Engineer: What surface does this minibinder cover on its target, a PIN domain-containing protein from Cellulomonas?

The target sequence is: MGRVPPRVVESPRVYADGSALTRFLPGAPQGQMWRAWAERFEPMLLTTPLGTTELRGTARTLGGQAVQDVAHDVARRLEVIRFSDQAIARATDVGGVATAYVALHCGAMLTHRDVTGVATYDAHLARLGALFGLVVVSPGLPTRWWERDATPW

The starting binder is: MFDALFSDDPEERKRGFARLAELADDLSEEEIDEIIVAAARFWARMHPGEGSEYVRPLRRFFAAYRRRRRRRRRR

Co-folded model of the target and the binder:
Amino acid sequence: MGRVPPRVVESPRVYADGSALTRFLPGAPQGQMWRAWAERFEPMLLTTPLGTTELRGTARTLGGQAVQDVAHDVARRLEVIRFSDQAIARATDVGGVATAYVALHCGAMLTHRDVTGVATYDAHLARLGALFGLVVVSPGLPTRWWERDATPW
Amino acid sequence: MFDALFSDDPEERKRGFARLAELADDLSEEEIDEIIVAAARFWARMHPGEGSEYVRPLRRFFAAYRRRRRRRRRR
């Protein structure tokens, strides 16, 4: 039994973790800059259920129906991809140097052939994305911000 | 955050389960299932022979919440 040949896909995508998605919420840090970027580039976004769950969890913690409605709208309109066996295997490659949550995001973003960027405000995920050659998207933060200070805010 | 779900500390895992349970009504059944399966597969690969110890409480907890959610949806 031979392998099915891969399909060529032209459209580059950007994988967003929950730290990026929560910038859609009212009052979020860098939210104005994030939303300005997303006005043009939201159709490129991919996420997983971990990202949408973090978005909804953050909205519930902040409270208020308006905030939760924003989270529901965002989660419904974004393309959500599943964790393939390859994504899980890739996640275990970094599991010794990252938390499981970060590792799972990393596995998903590295196994999707169209993903060329990672939208994140998490320094660990940004470092992994840059290490693996993805463009890091973090509107409102300085260039290569993940390299300047190892201490998270 | 869900880092607690994957902690080596059983008490941290319990806190992670409780937080995830608070969100269960806001998540689709597909989202819940995908998170559970991803967690189970990840831990089985990272801790061969110990995966059930990390995953069984999570699966039991969500099964109860999915049953409760189905009842509420039918009311």

Analyst: It covers a mostly helical face. Target Pro49, Thr53, Phe83, Ile88, Ala100 and Leu104 offer packing surface, bordered by charged Arg56, Arg60, Arg82 and Asp85. All structures and binding outcomes here are predictions, with no affinity measurements behind them.

Engineer: The first candidate changes binder Val37 to Arg in helix 3, where valine makes no steady target contact. What happens?

Analyst: Predicted binding is improved, and this becomes the working design. Arginine sits near a like charge, target Arg82, so the contacts don't explain the gain.

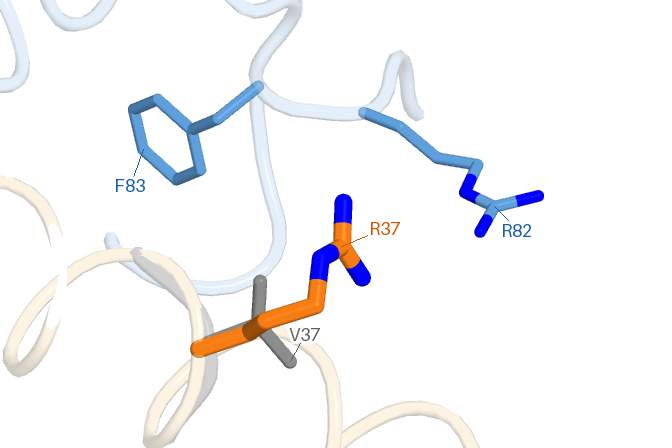
Val37 to Arg near target Arg82 and Phe83, with the old side chain gray, the new one orange and target residues blue. Only one of the repeated predictions is pictured each time, with dashes for its possible hydrogen bonds; the description keeps to bonds found in a majority of the models.

Engineer: What about Ala38 to Met next door? Alanine rests against target Phe83.

Analyst: It ranks better and is kept. Methionine reaches target Leu50 and Leu104 as well as Phe83, probably filling hydrophobic space that alanine leaves empty.

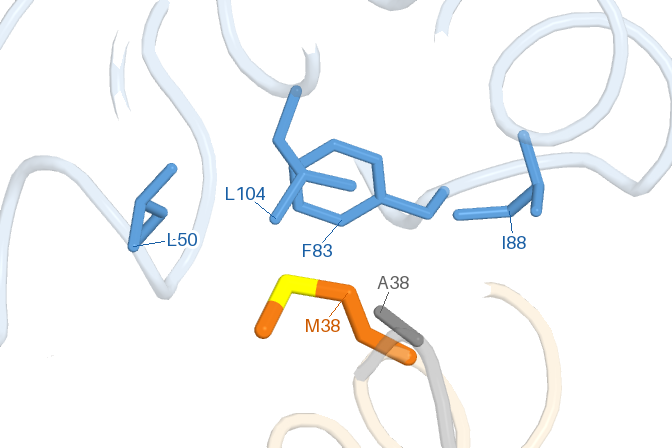
Ala38 to Met with target Leu50, Phe83, Ile88 and Leu104.

Engineer: In helix 1, the binder's ring at position 2 lies against target Leu50, Thr53 and Glu54. How does Phe2 to Leu fare?

Analyst: Predicted binding is unchanged, so phenylalanine stays. Leucine holds only Thr53, suggesting that the other contacts add little.

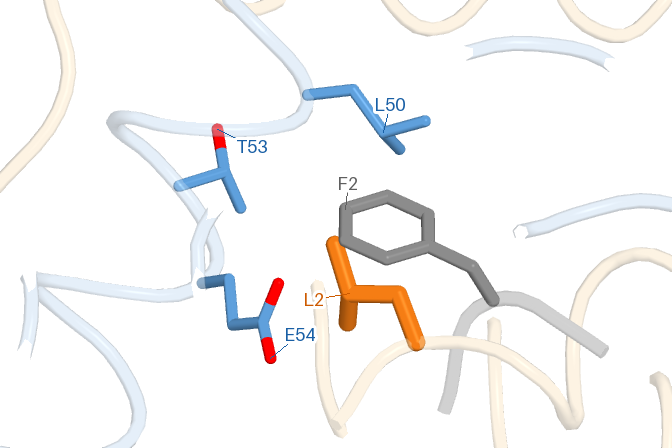
Phe2 to Leu with target Leu50, Thr53 and Glu54.

Engineer: And Ser28 to Pro? That serine, in the loop before helix 3, has no lasting target contact.

Analyst: Computed binding goes up, and proline is carried forward. It only grazes target Arg56, but binder Ile35 regains target Thr53, and binder Arg37 hydrogen-bonds to the target's Phe83 backbone. Proline may stiffen the loop and help seat the helix.

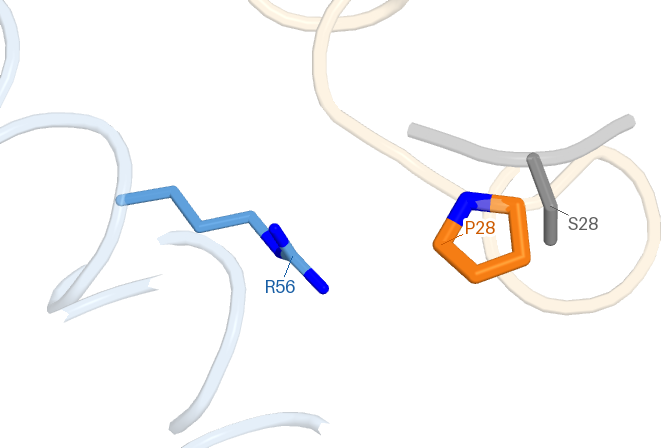
Ser28 to Pro beside target Arg56.

Engineer: Binder Ile35, in helix 3, nestles against target Pro49 and Thr53. What does Ile35 to Ala do?

Analyst: It ranks far worse and is dropped. The binder no longer settles into a reliable predicted position, possibly because a methyl group is too small to support the helix here.

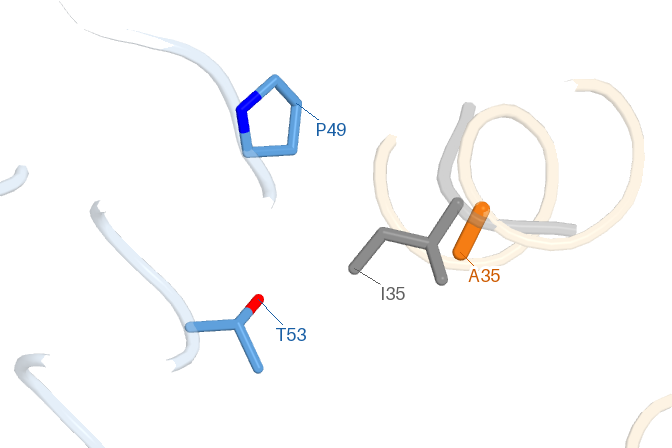
Ile35 to Ala with target Pro49 and Thr53.

Engineer: Suppose we pair Arg19 to Asp in helix 2 with Met46 to Gln in helix 3. Arginine hydrogen-bonds to target Thr61, and methionine covers target Thr92 and Gly95.

Analyst: Computed binding holds level, and neither is adopted. Aspartate makes no steady contact, while glutamine just brushes methionine's partners. Both original contacts seem dispensable, though opposing effects could cancel.

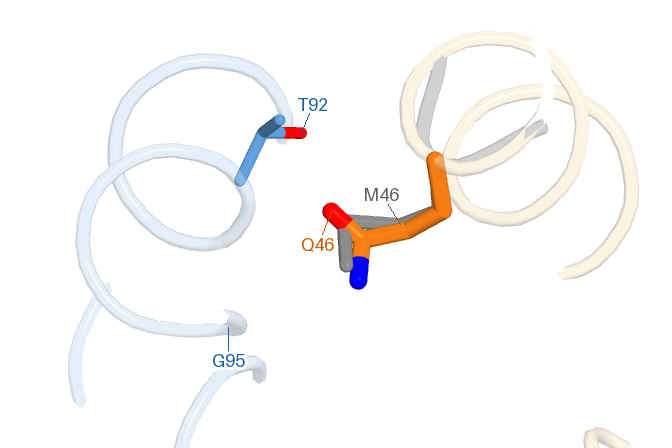
Met46 to Gln with target Thr92 and Gly95.

Engineer: Now take Arg19 to Tyr, Arg41 to Phe and Arg45 to Asn together. Binder Arg19 has its Thr61 bond. In helix 3, Arg41 forms a salt bridge with target Asp85 and touches Ile88, while Arg45 lies on target Ala89 and Thr92.

Analyst: Predicted affinity is much lower, so the arginines remain. Tyrosine skims target Gly57 and Thr58, asparagine keeps only Thr92, and phenylalanine touches Asp85 and Ile88 without pairing charges. The lost salt bridge is a plausible cause, but no mutation is isolated.

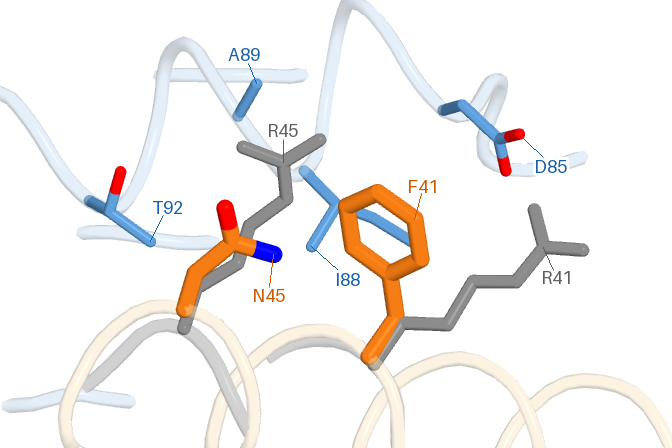
Arg41 to Phe and Arg45 to Asn with target Asp85, Ile88, Ala89 and Thr92.

Engineer: How about Ile35 to Trp, at the spot against target Pro49 and Thr53?

Analyst: It ranks about the same, and isoleucine stays. Tryptophan meets target Leu50 and Thr53 and hydrogen-bonds to the latter. The site apparently accepts this extra bulk without rewarding it.

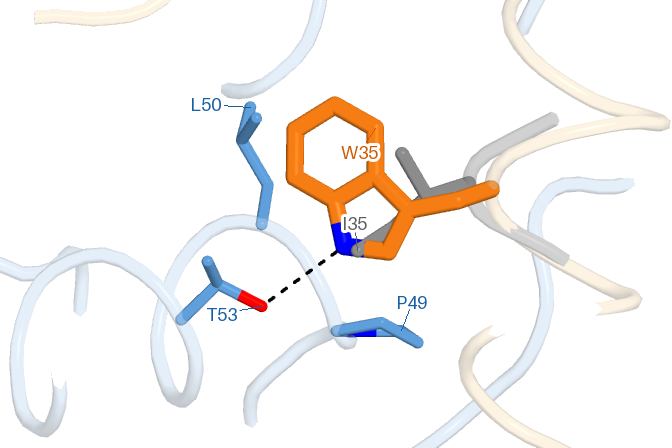
Ile35 to Trp with target Pro49, Leu50 and Thr53.

Engineer: Binder Phe42, in helix 3, sits among target Ala91, Thr92, Ala100 and Leu104. What comes of Phe42 to Val?

Analyst: Computed binding goes down sharply, and the mutation is discarded. Valine hardly reaches target Ile88 and Leu104. It is probably too short for the hollow that the ring fills between these small and nonpolar side chains.

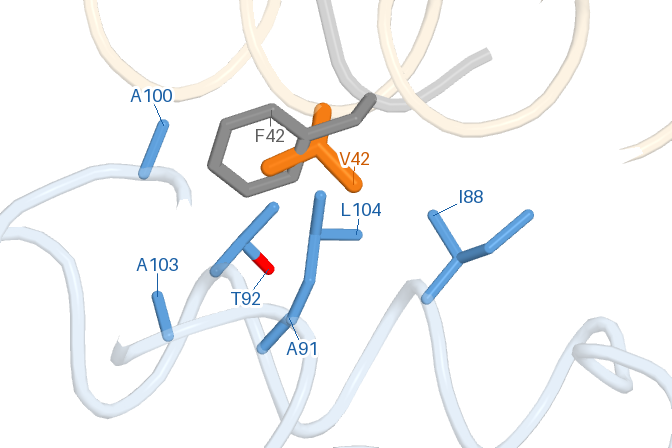
Phe42 to Val with target Ile88, Ala91, Thr92, Ala100, Ala103 and Leu104.

Engineer: What if Phe2 to Leu comes with Pro28 to Val? Phenylalanine now touches target Leu50 and Thr53, and proline grazes target Arg56.

Analyst: The pair is expected to hurt and is set aside. Leucine again keeps only Thr53, valine still grazes Arg56, and binder Ile35 loses target Pro49. Leucine alone is neutral in an earlier design, so losing proline's rigidity is the likelier cause.

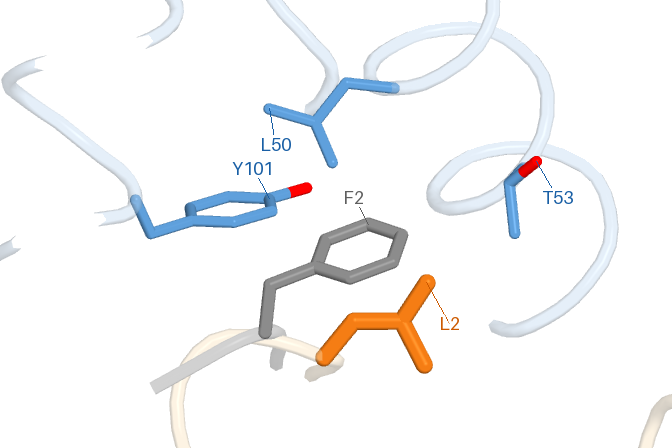
Phe2 to Leu with target Leu50, Thr53 and Tyr101.

Engineer: Consider Leu27 to Met in the loop, plus Glu34 to Asp in helix 3. Leucine contacts target Thr53 and Arg56. Glutamate lies against target Pro49 and Arg82 and hydrogen-bonds to the Phe83 backbone.

Analyst: Predicted affinity is higher, and both join the working design. Each new residue keeps the same partners, so the contacts neither explain the gain nor single out a mutation.

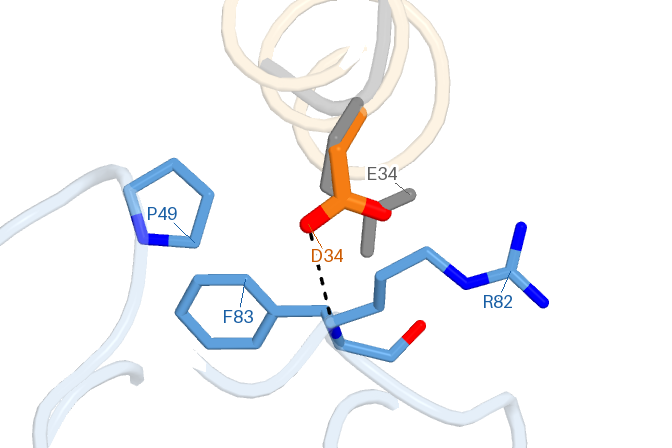
Glu34 to Asp with target Pro49, Arg82 and Phe83.

Engineer: And Arg19 to Tyr alone? Arginine now hydrogen-bonds to target Thr61 and the Gly57 backbone, close to the like charge of target Arg60.

Analyst: There is no real change in predicted binding, so arginine is retained. Tyrosine only brushes Gly57, and relief from repulsion may offset the lost bonds. This points to position 41 or 45 for the earlier triple mutant's decline.

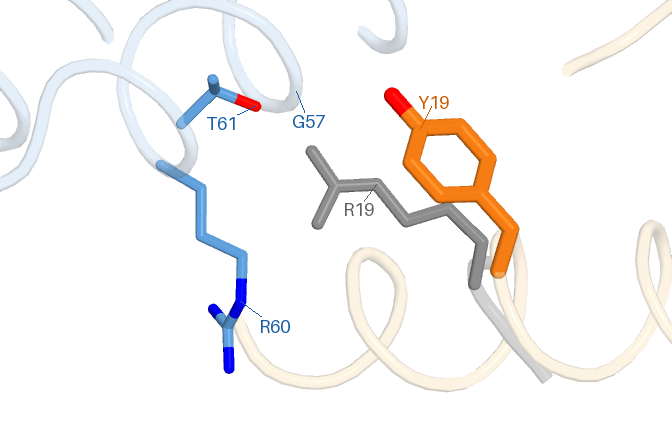
Arg19 to Tyr with target Gly57, Arg60 and Thr61.

Engineer: This candidate combines Arg37 to Tyr, Met38 to Leu and Arg41 to Tyr. Both arginines form salt bridges with target Asp85. Arg37 also bonds to the target's Phe83 backbone, and Arg41 touches its Ile88. Methionine lies on target Phe83, Ile88 and Leu104.

Analyst: Predicted binding is greatly reduced, and none is kept. Leucine preserves methionine's partners. Both tyrosines touch Asp85 and Ile88, with Tyr37 hydrogen-bonding to the aspartate, but both salt bridges vanish, as does binder Asp34's bond to Phe83. Leaving Asp85 without a countercharge may be the cost, though the effects can't be separated.

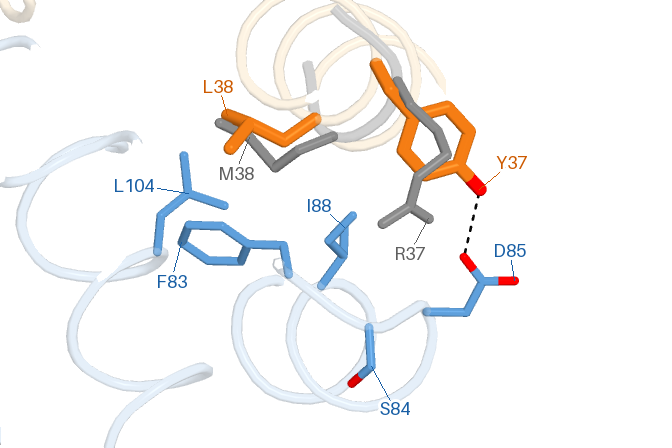
Met38 to Leu and Arg37 to Tyr with target Phe83, Ser84, Asp85, Ile88 and Leu104.

Engineer: How do Ala21 to Val in helix 2, Ile32 to Leu in helix 3 and Arg41 to Lys do together? Only the arginine has steady target contacts, with Asp85 and Ile88.

Analyst: The combination ranks better and becomes the working design. Lysine keeps the salt bridge and the Ile88 contact, while valine and leucine stay off the target. They might adjust the binder's own packing, but the contacts leave the gain unexplained.

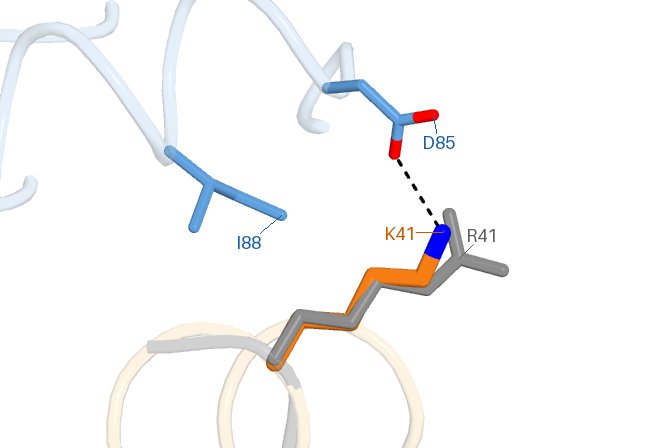
Arg41 to Lys with target Asp85 and Ile88.

Engineer: What of Ile35 to Met with Phe42 to Ile? Binder Ile35 now touches just target Pro49, and the ring occupies its hollow between target Ala91, Thr92, Ala100 and Leu104.

Analyst: Computed binding falls steeply, so both are left out. Methionine adds target Leu50, but Ile42 reaches only target Ile88 and Leu104, and binder Met46 loses its contacts. Given the valine result, the missing ring is the main suspect.

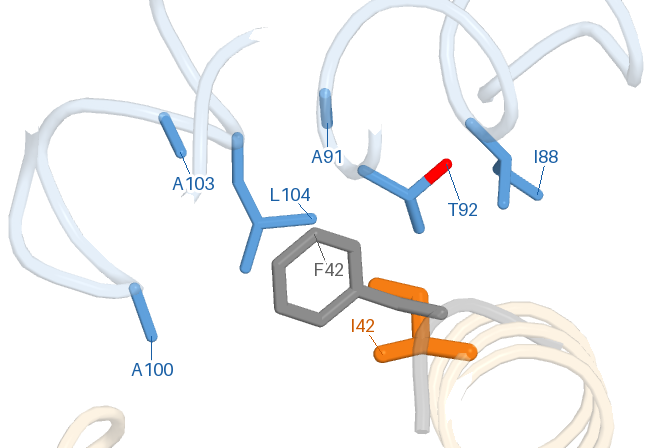
Phe42 to Ile with target Ile88, Ala91, Thr92, Ala100, Ala103 and Leu104.

Engineer: Then there is Asp26 to Ser in helix 2 with Phe61 to Tyr in helix 4. Aspartate pairs with target Arg60, touches His72 and has a backbone hydrogen bond to Arg56. Binder Phe61 makes no steady target contact.

Analyst: The ranking hardly moves, and the working design stands. Serine keeps only the backbone bond, and tyrosine stays off the target. The Arg60 salt bridge seems to be worth little, perhaps because water competes for it.

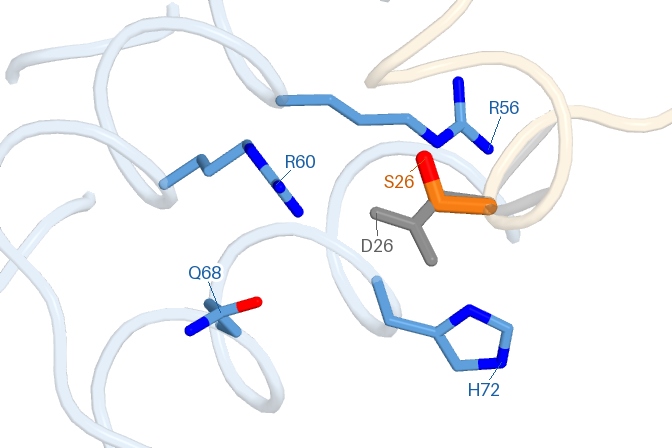
Asp26 to Ser with target Arg56, Arg60, Gln68 and His72.

Engineer: What does Phe42 to Leu do alone, replacing the ring amid target Ala91, Thr92, Ala100 and Leu104?

Analyst: It ranks worse, so phenylalanine stays. Leucine touches target Ile88 and Leu104 but misses the other three, and binder Met46 again loses contact. Being hydrophobic seems insufficient without the ring's reach and flat shape.

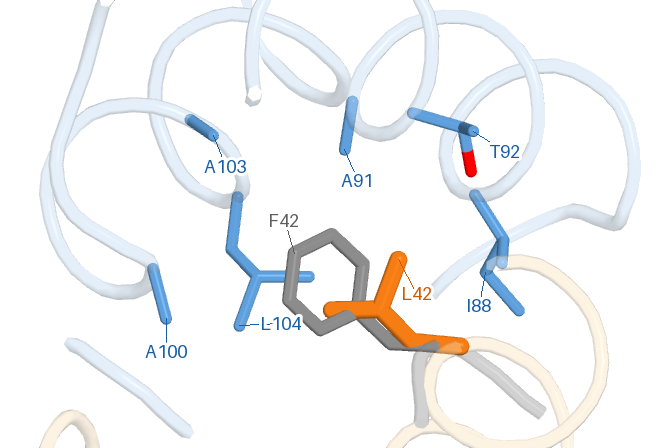
Phe42 to Leu with target Ile88, Ala91, Thr92, Ala100, Ala103 and Leu104.

Engineer: And Ile35 to Tyr with Lys41 to His? Isoleucine rests on target Pro49, while lysine pairs with target Asp85 and touches Ile88.

Analyst: Predicted affinity is far lower, and neither is adopted. No dependable bound arrangement emerges. Tryptophan is tolerated at 35, so bulk alone is an unlikely explanation. Shorter, mostly neutral histidine may fail to pair with Asp85, though tyrosine could also contribute.

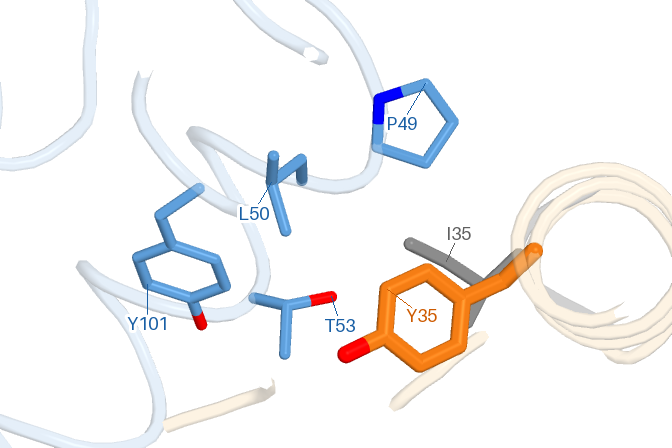
Ile35 to Tyr with target Pro49, Leu50, Thr53 and Tyr101.

Engineer: Which design is best overall?

Analyst: The working design, with Val21, Met27, Pro28, Leu32, Asp34, Arg37, Met38 and Lys41, ranks far better than the start and has a confidently predicted interface.

Its sequence is: MFDALFSDDPEERKRGFARLVELADDMPEEELDDIIRMAAKFWARMHPGEGSEYVRPLRRFFAAYRRRRRRRRRR

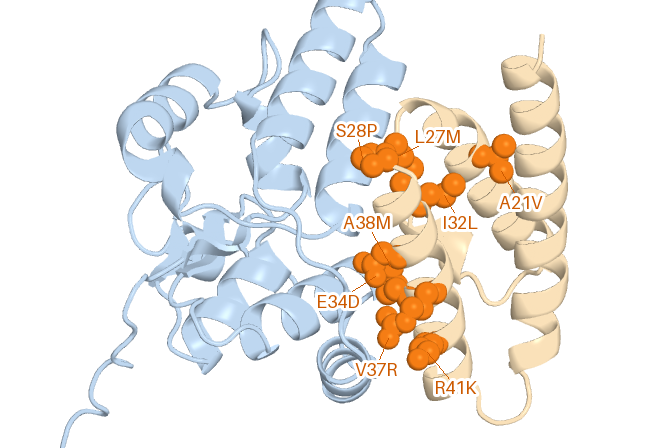
The final complex, with the target pale blue, the binder pale orange and the changed side chains as orange spheres.

Engineer: What does this target want from a binder?

Analyst: The predictions favor an interface carried by binder helix 3. They call for phenylalanine at 42 in the hollow by target Ala100 and Leu104, a long nonpolar side chain at 38 against target Phe83, and a sizeable hydrophobic one at 35 near target Pro49. They also favor arginine at 37, proline at 28 in the loop and, on evidence from combined mutations, a positive charge at 41 facing target Asp85. Binder positions 2, 19, 26 and 46 appear more forgiving. The predictions argue against alanine at 35, smaller aliphatic residues at 42 and, less certainly, trading the charges beside Asp85 for rings.